# Fitting an antibody to a DUF951 domain-containing protein

How can an antibody grip a surface that mixes charged side chains, oily ones and glycine-rich loops? Charges need partners when they lose water, hydrophobic groups need matching shapes, and glycine offers little beyond backbone. Our target, a DUF951 domain-containing protein, poses all three problems. Every structure and binding effect here is computed, not measured.

Target sequence: MTGPQKFYLGDIVRMRKTHPCGSDRWEVLRVGMDFRIRCLGCGHLVMMPRRKFERAVRQVLGGPNRPPAEDTGTPAGAGS

Starting antibody Fv: VH: EVQLQESGPSLVKPSQTLSLTCSVTGDSKRAKSWSWIRKFPGNKLEYMGYITKDGDTAYHPSLKSRISITRDTSKNQHYLQLSSVTTEDTATYYCANWNLNYWGEGTLVTVSA VL: DIVLTQSPATLSVTPGDSVSLSCRASQSVITLLHWYQQKSHESPRLLIKYASESISGIPSRFSGSGSGTDFTLSINSVETEDFGMYFCQQILKTISTFGGGTKLEIK

Folding the sequences together gives this model.
Amino acid sequence: MTGPQKFYLGDIVRMRKTHPCGSDRWEVLRVGMDFRIRCLGCGHLVMMPRRKFERAVRQVLGGPNRPPAEDTGTPAGAGS
Amino acid sequence: EVQLQESGPSLVKPSQTLSLTCSVTGDSKRAKSWSWIRKFPGNKLEYMGYITKDGDTAYHPSLKSRISITRDTSKNQHYLQLSSVTTEDTATYYCANWNLNYWGEGTLVTVSA
Amino acid sequence: DIVLTQSPATLSVTPGDSVSLSCRASQSVITLLHWYQQKSHESPRLLIKYASESISGIPSRFSGSGSGTDFTLSINSVETEDFGMYFCQQILKTISTFGGGTKLEIK
């Protein structure tokens, strides 16, 4: 049984759409039912519901608070 | 094209407050968050802190008790204040945008009695 | 704090040589590492973003590689205009840090 995709504070994600500043990389600043994220290209802050965030993420690139040695398996969750 | 220019005194006495202004010209619709960086003698760079378009700030931990970054959006300016300076604060001070792809020319500030 | 260690401190080369400059992070920065060039009496110039992504207007002889803790800036066939200081910067933390720099000088 695989659980839902986990996100941790400080995660760096690549989003499916490029921000108008030209960057697609974002930092997760708050996790939960709502996410607060910051564009790494310009510092812009966005709040969005968890489900919207999960649909918008292409790939989790890593993060300082992610558990070590965790193999998340396929990137299929990043594709949905 | 965004252009940045630092201004302020080139000589400051110990224990005084260093005050610098960064003036921003050109297309600012993409660059609304600003940073201050300094380069010490010996070519060491230190990221001092930033201010976002929403006014949020963050500072280097070693400077947190002495630094203030503020802005006046109507003038397209942002400001650095560093209090209680010592000779160890002698450096070239740069302002830059958030992702450091636009830098000012830099201004040398010497702290000397 | 994330410490970035650049090596060598000085690299003496003849124009036309190909060189590699190292930046090692004390902890993983993923690919959140930028490279800058600073020539004498100039402001720093961004050369490579996100470890390996090119910047418009930067000569193609500059390239970057690496992820995690070990990063490399490569200059293929150094030109006389390339001499100066090179710095890496991590942007994983909100307050970023720079490496100590590598001076590229003529042999």

Numbering is sequential along each chain. Antibody residues are labelled VH or VL, and unlabelled residues belong to the target. Each variant is compared with the template, the best design so far. The starting template has no reliable modelled pose.

## Variant 1: VH 98 and VL 91

We begin with VH tryptophan 98 to glycine and VL isoleucine 91 to asparagine, both in third CDR loops, with no contacts yet assignable. The pair ranks worse. The pose stays uncertain, leaving the drop unexplained.

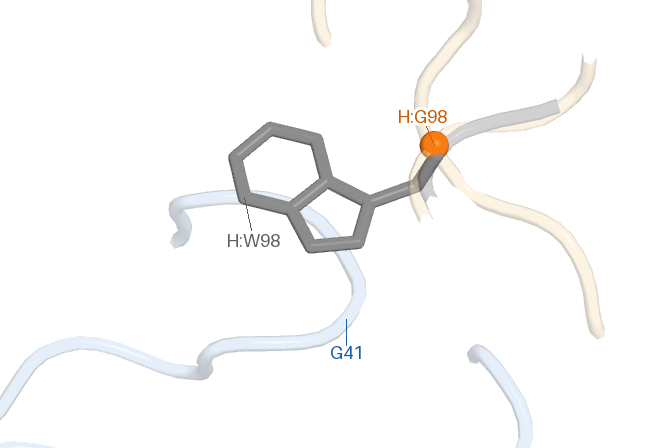
VH tryptophan 98 to glycine near Gly41, with the old side chain gray, the new residue orange and the target blue. These views use one predicted model apiece and draw its polar contacts as dashes; the text counts only contacts that most of the models share.

## Variant 2: VL 31, 50 and 53

Three VL mutations come together: threonine 31 to serine, tyrosine 50 to isoleucine and glutamate 53 to lysine. Predicted affinity falls. Neither design docks convincingly, so contacts offer no explanation.

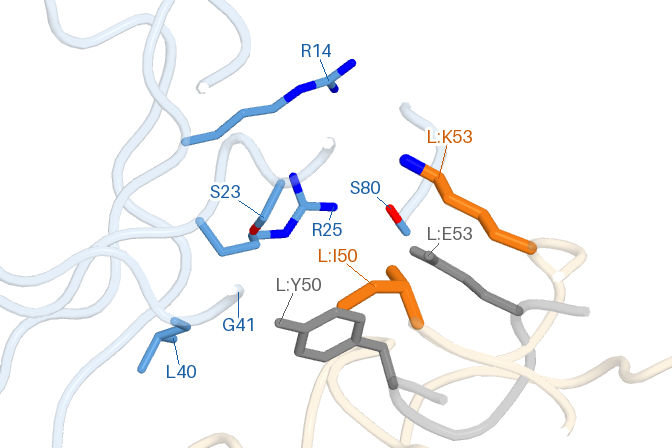
VL tyrosine 50 to isoleucine and glutamate 53 to lysine, with Arg14, Arg25 and Leu40.

## Variant 3: VL 50

VL tyrosine 50 to tryptophan enlarges a CDR-L2 ring whose partners are unknown. Predicted affinity rises, and this becomes the template. A pose emerges with VL Trp50 against Arg25 and Leu40. The broad indole plausibly suits both arginine's flat charged group and leucine's hydrocarbon.

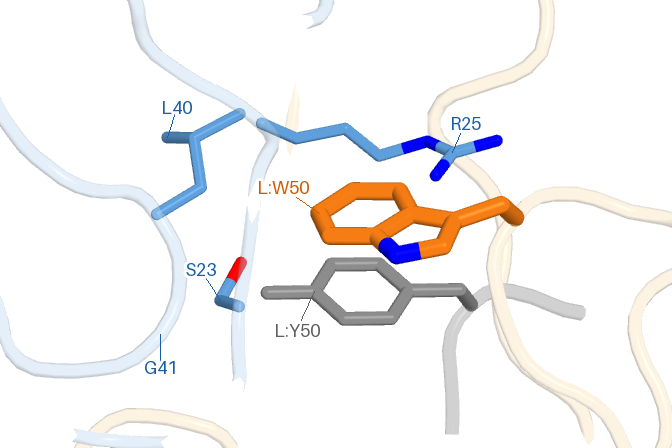
VL tyrosine 50 to tryptophan, with Arg25 and Leu40.

## Variant 4: VH 54

VH aspartate 54 to glutamate lengthens a CDR-H2 acid that grazes His44 and Leu45. The ranking hardly moves, and the template stays. VH Glu54 only brushes Leu45, apparently gaining nothing from its reach.

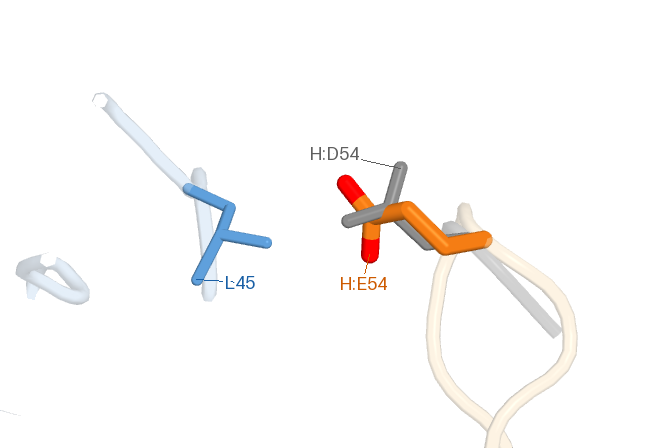
VH aspartate 54 to glutamate, near Leu45.

## Variant 5: VH 54, VL 30 and 31

VH aspartate 54 to glutamate returns alongside two CDR-L1 mutations, VL isoleucine 30 to tyrosine and threonine 31 to aspartate. VL Ile30 lies against Ile12, Leu61, Gly62 and Gly63, while VL Thr31 has no lasting partner.

The trio ranks better and is carried forward. VL Asp31 forms a salt bridge with Arg25, which VL Leu32 now also contacts. VL Tyr30 covers Ile12 and both glycines, and VH Glu54 hydrogen-bonds to His44. Charge pairing may help, but this comparison cannot divide the credit.

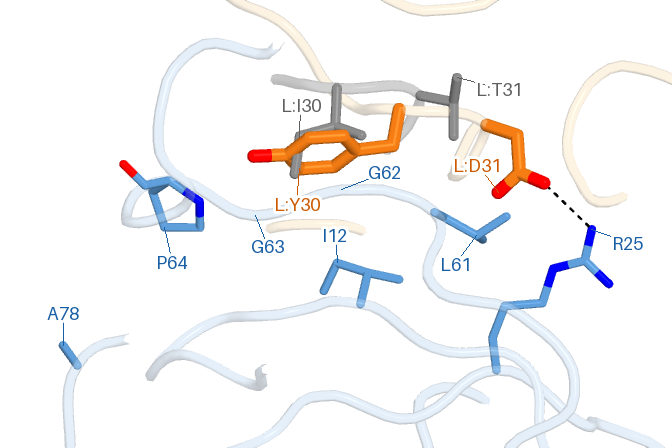
VL isoleucine 30 to tyrosine and threonine 31 to aspartate, with Ile12, Arg25, Gly62 and Gly63.

## Variant 6: VL 30, 49 and 53

In VL, we change tyrosine 30 to histidine, framework lysine 49 to asparagine and glutamate 53 to tyrosine. The first covers the Ile12 patch, the second skims Gly22, and the third forms salt bridges with Arg14 and Arg25.

Predicted affinity falls sharply, and the pose becomes unreliable. Removing an acid from two arginines is a plausible cause, though the other mutations may contribute.

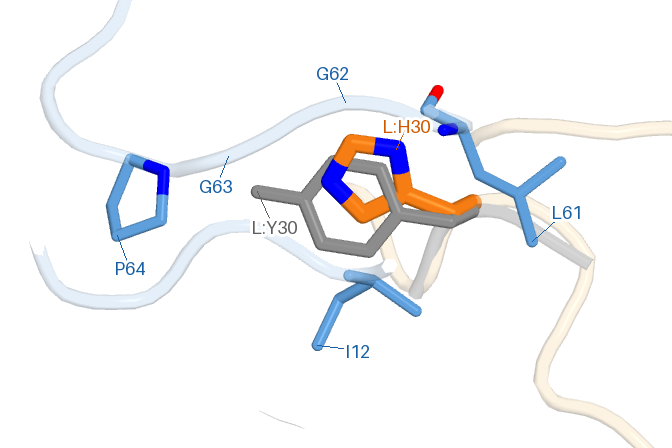
VL tyrosine 30 to histidine, overlaid near Ile12, Gly62 and Gly63.

## Variant 7: VH 98 and VL 50

VH tryptophan 98 to glycine is paired with VL tryptophan 50 to histidine. VH Trp98 hydrogen-bonds to the Leu40 backbone and rests on Gly41, Cys42 and Gly43; VL Trp50 contacts Arg25 and Leu40.

The pair ranks about level and is not adopted. VH Gly98 has little contact and VL His50 keeps only Arg25, but VH Lys32 gains His19, Pro20 and Cys21, perhaps offsetting the losses.

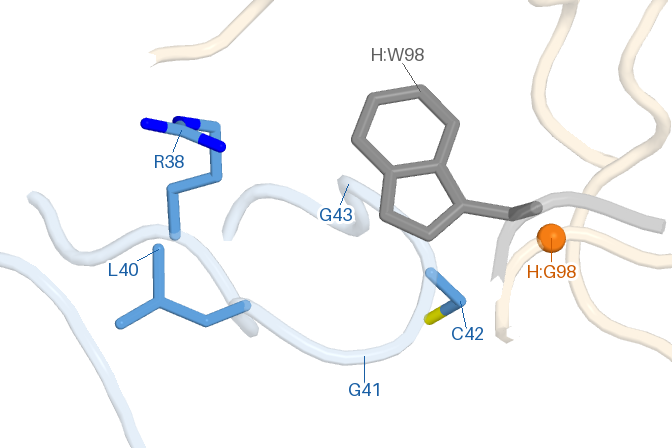
VH tryptophan 98 to glycine, with Leu40 through Gly43.

## Variant 8: VH 99

VH asparagine 99 to proline stiffens CDR-H3 at a position in faint contact with Cys21 and Gly41. It is predicted to be tolerated, without displacing the template. VH Pro99 grazes Cys21, VH Lys32 gains Cys21 and Cys42, and Gly43 swaps VH Trp98 for VH Tyr50. The changes seem to balance.

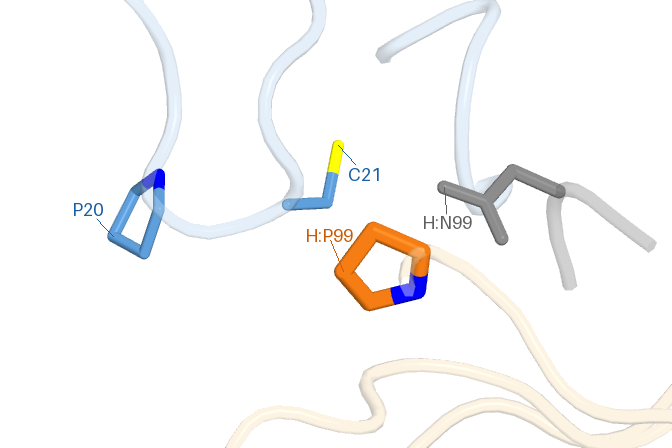
VH asparagine 99 to proline, near Pro20 and Cys21.

## Variant 9: VH 54, VL 30 and 91

Here we make VH glutamate 54 to aspartate, VL tyrosine 30 to lysine and VL isoleucine 91 to lysine. The old residues respectively bond to His44, cover the Ile12 patch and brush Leu40.

By the model, this variant is much less likely to bind, and it has no dependable pose. Two new positive charges beside hydrophobic residues on an arginine-rich face may be responsible.

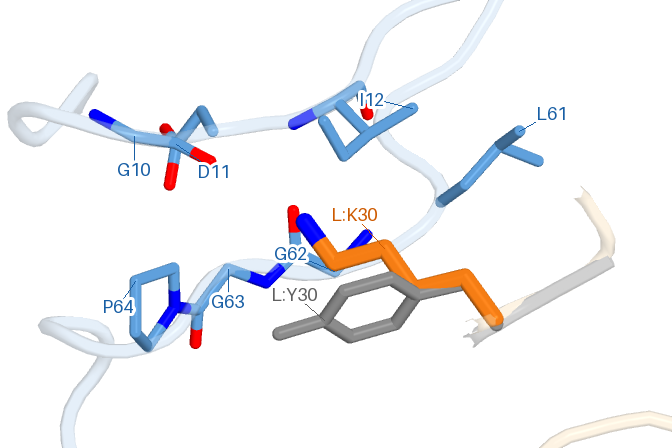
VL tyrosine 30 to lysine, overlaid near Ile12 and Leu61 through Pro64.

## Variant 10: VL 31, 32 and 49

The VL mutations are aspartate 31 to glutamate, leucine 32 to phenylalanine and lysine 49 to tyrosine. VL Asp31 pairs with Arg25, VL Leu32 nestles among Ile12, Arg25 and Leu40, and VL Lys49 skims Gly22.

The set ranks far worse and cannot be placed with confidence. Crowding around Arg25 is one possible reason.

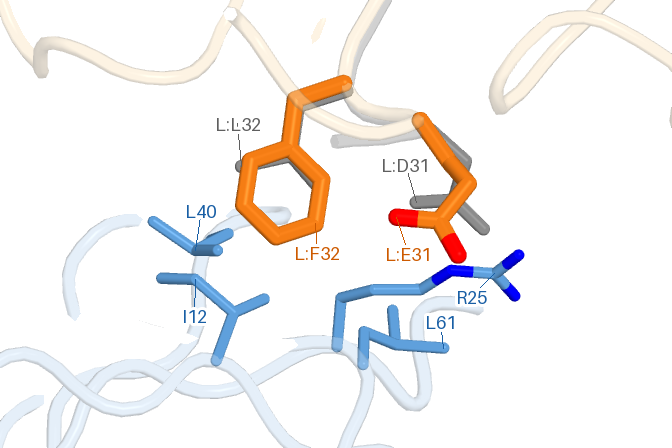
VL leucine 32 to phenylalanine and aspartate 31 to glutamate, overlaid near Ile12, Arg25 and Leu40.

## Variant 11: VH 98 and 99

VH tryptophan 98 to glycine now joins VH asparagine 99 to proline. The tryptophan lies along Leu40 through Gly43, while the asparagine scarcely reaches Cys21 and Gly41.

Predicted affinity rises substantially, giving a new template. VH Gly98 just grazes Gly41, but VH Pro99 settles against Cys21 and Gly41, and VH Lys32 gains His19, Pro20 and Cys42. Proline alone was neutral, and the glycine brought no gain in its other pairings. The two probably cooperate, with the lost bulk letting a reshaped loop sit closer.

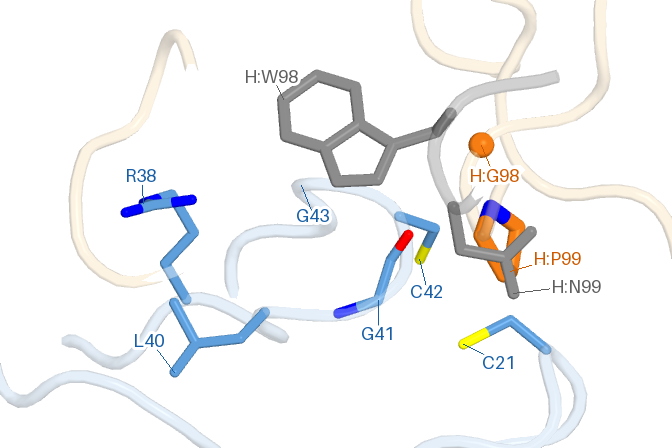
VH tryptophan 98 to glycine and asparagine 99 to proline, with Cys21, Gly41 and Cys42.

## Variant 12: VL 94

VL threonine 94 to lysine replaces a CDR-L3 residue that touches and hydrogen-bonds to Arg38. Predicted affinity holds steady, and the template stands. VL Lys94 keeps the packing without the bond, suggesting that the bond contributes little.

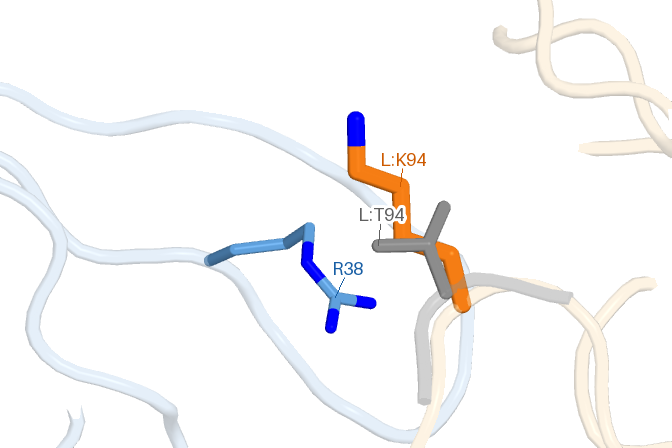
VL threonine 94 to lysine, beside Arg38.

## Variant 13: VH 101 and VL 50

VH asparagine 101 to glutamate alters a residue with no consistent partner, while VL tryptophan 50 to histidine shrinks the ring on Arg25. The pair ranks much the same and is set aside. VH Glu101 brushes Cys21, and VL Thr94 loses its packing on Arg38. VL His50 still meets Arg25, so a smaller ring may suffice in this setting.

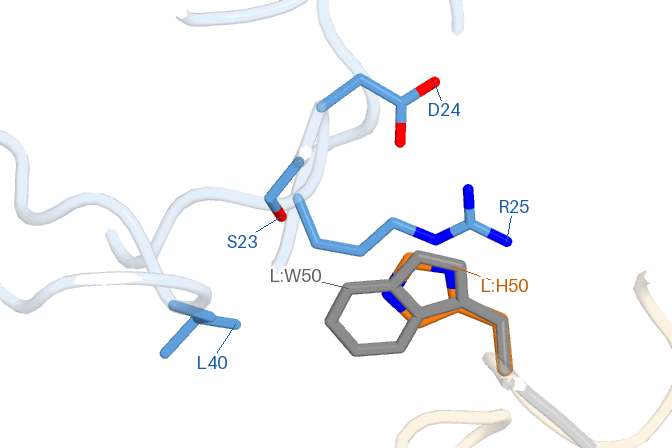
VL tryptophan 50 to histidine, with Arg25 and Leu40.

## Variant 14: VL 49 and 93

VL lysine 49 to phenylalanine and lysine 93 to arginine change residues that only skim Gly22 and Arg38, respectively. Together they are predicted to be severely damaging. VL Phe49 has no stable contact and VL Arg93 still grazes Arg38, differences too small to explain the result.

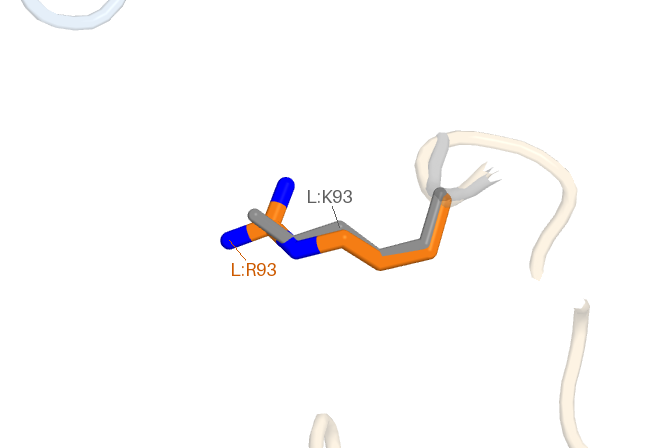
VL lysine 93 to arginine, with no target residue close enough to draw.

## Variant 15: VH 30, VL 31 and 94

VH arginine 30 to tryptophan accompanies VL aspartate 31 to glutamate and VL threonine 94 to arginine. The originals respectively brush Pro20, pair with Arg25 and bond to Arg38.

This ranks worse, although VH Trp30 rests on Pro20 and VL Glu31 keeps the salt bridge while adding Leu61. VL Arg94 puts positive charge close to Arg38. Repulsion is possible, but lysine was tolerated there, so charge alone is an incomplete explanation.

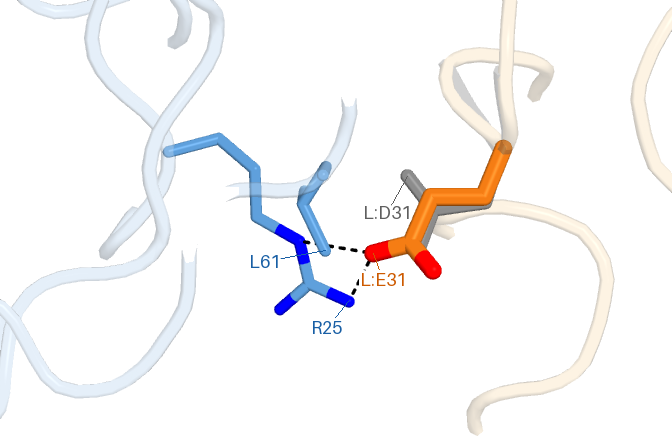
VL aspartate 31 to glutamate, with Arg25 and Leu61.

## Variant 16: VL 31

VL aspartate 31 to isoleucine exchanges a salt-bridge partner of Arg25 for a branched hydrocarbon. Predicted affinity drops steeply, and no reliable pose remains. This single mutation shows that the position matters, probably because isoleucine cannot balance the arginine's charge.

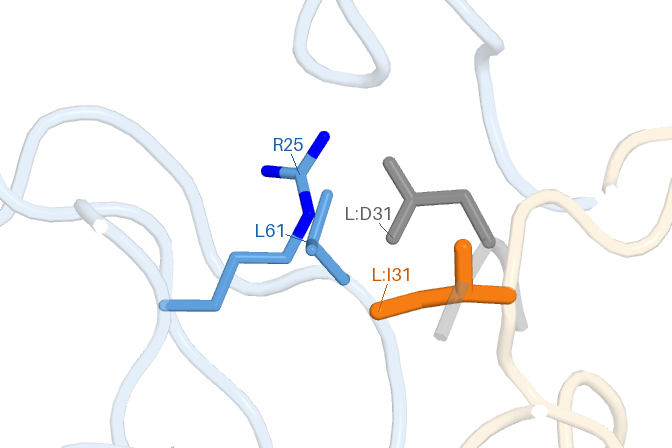
VL aspartate 31 to isoleucine, near Arg25 and Leu61.

## Variant 17: VL 30 and 53

VL tyrosine 30 to serine and glutamate 53 to aspartate shorten two side chains. The tyrosine covers Ile12, Gly62 and Gly63 and hydrogen-bonds to the Gly63 backbone; the glutamate pairs with Arg25.

The variant ranks far worse, with an uncertain pose. Lost ring surface, shorter acid reach or both could account for it.

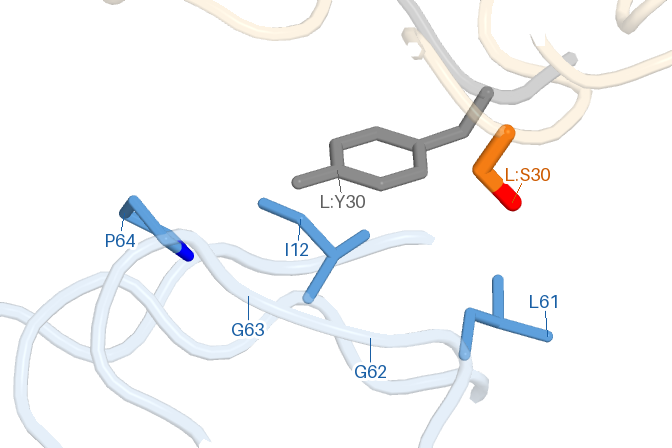
VL tyrosine 30 to serine, near Ile12, Gly62 and Gly63.

## What this target wants

Variant 11 is the overall best. It ranks far above the start, with a moderately confident predicted interface, and carries VH Glu54, Gly98 and Pro99 plus VL Tyr30, Asp31 and Trp50.

Its sequence: VH: EVQLQESGPSLVKPSQTLSLTCSVTGDSKRAKSWSWIRKFPGNKLEYMGYITKEGDTAYHPSLKSRISITRDTSKNQHYLQLSSVTTEDTATYYCANGPLNYWGEGTLVTVSA VL: DIVLTQSPATLSVTPGDSVSLSCRASQSVYDLLHWYQQKSHESPRLLIKWASESISGIPSRFSGSGSGTDFTLSINSVETEDFGMYFCQQILKTISTFGGGTKLEIK

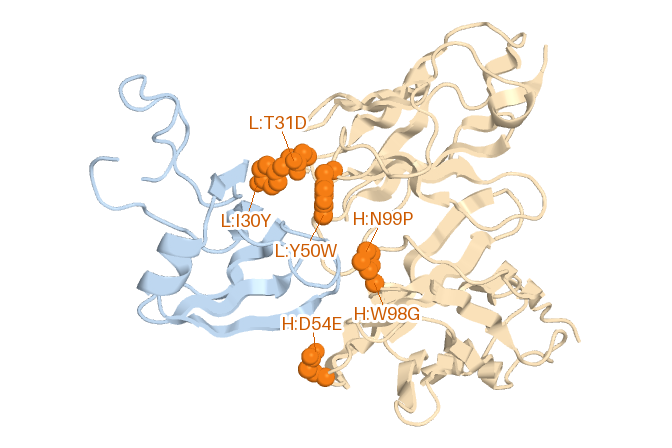
The final complex, with the target pale blue, the antibody pale orange and mutated side chains as orange spheres.

The predictions favor surrounding Arg25 with acids at VL 31 and 53 and a ring at VL 50, where tryptophan outranks tyrosine. Hydrophobic VL Tyr30, Leu32, Ile91 and Leu92 cover Ile12 and Leu40 between them.

Against the cysteine-bearing loops, the model prefers VH Gly98 and Pro99 together, with VH Lys32 packing alongside and VH Ser33 bonding to the Cys42 backbone. VH Tyr50 meets Gly43, VH Glu54 bonds to His44, and the more permissive VL 94 meets Arg38.

The clearest change to avoid is replacing VL Asp31 with a hydrocarbon like isoleucine. Replacing VL Tyr30, Glu53 or Lys49 also consistently accompanies lower predicted affinity, though always alongside other mutations, so those warnings are less certain.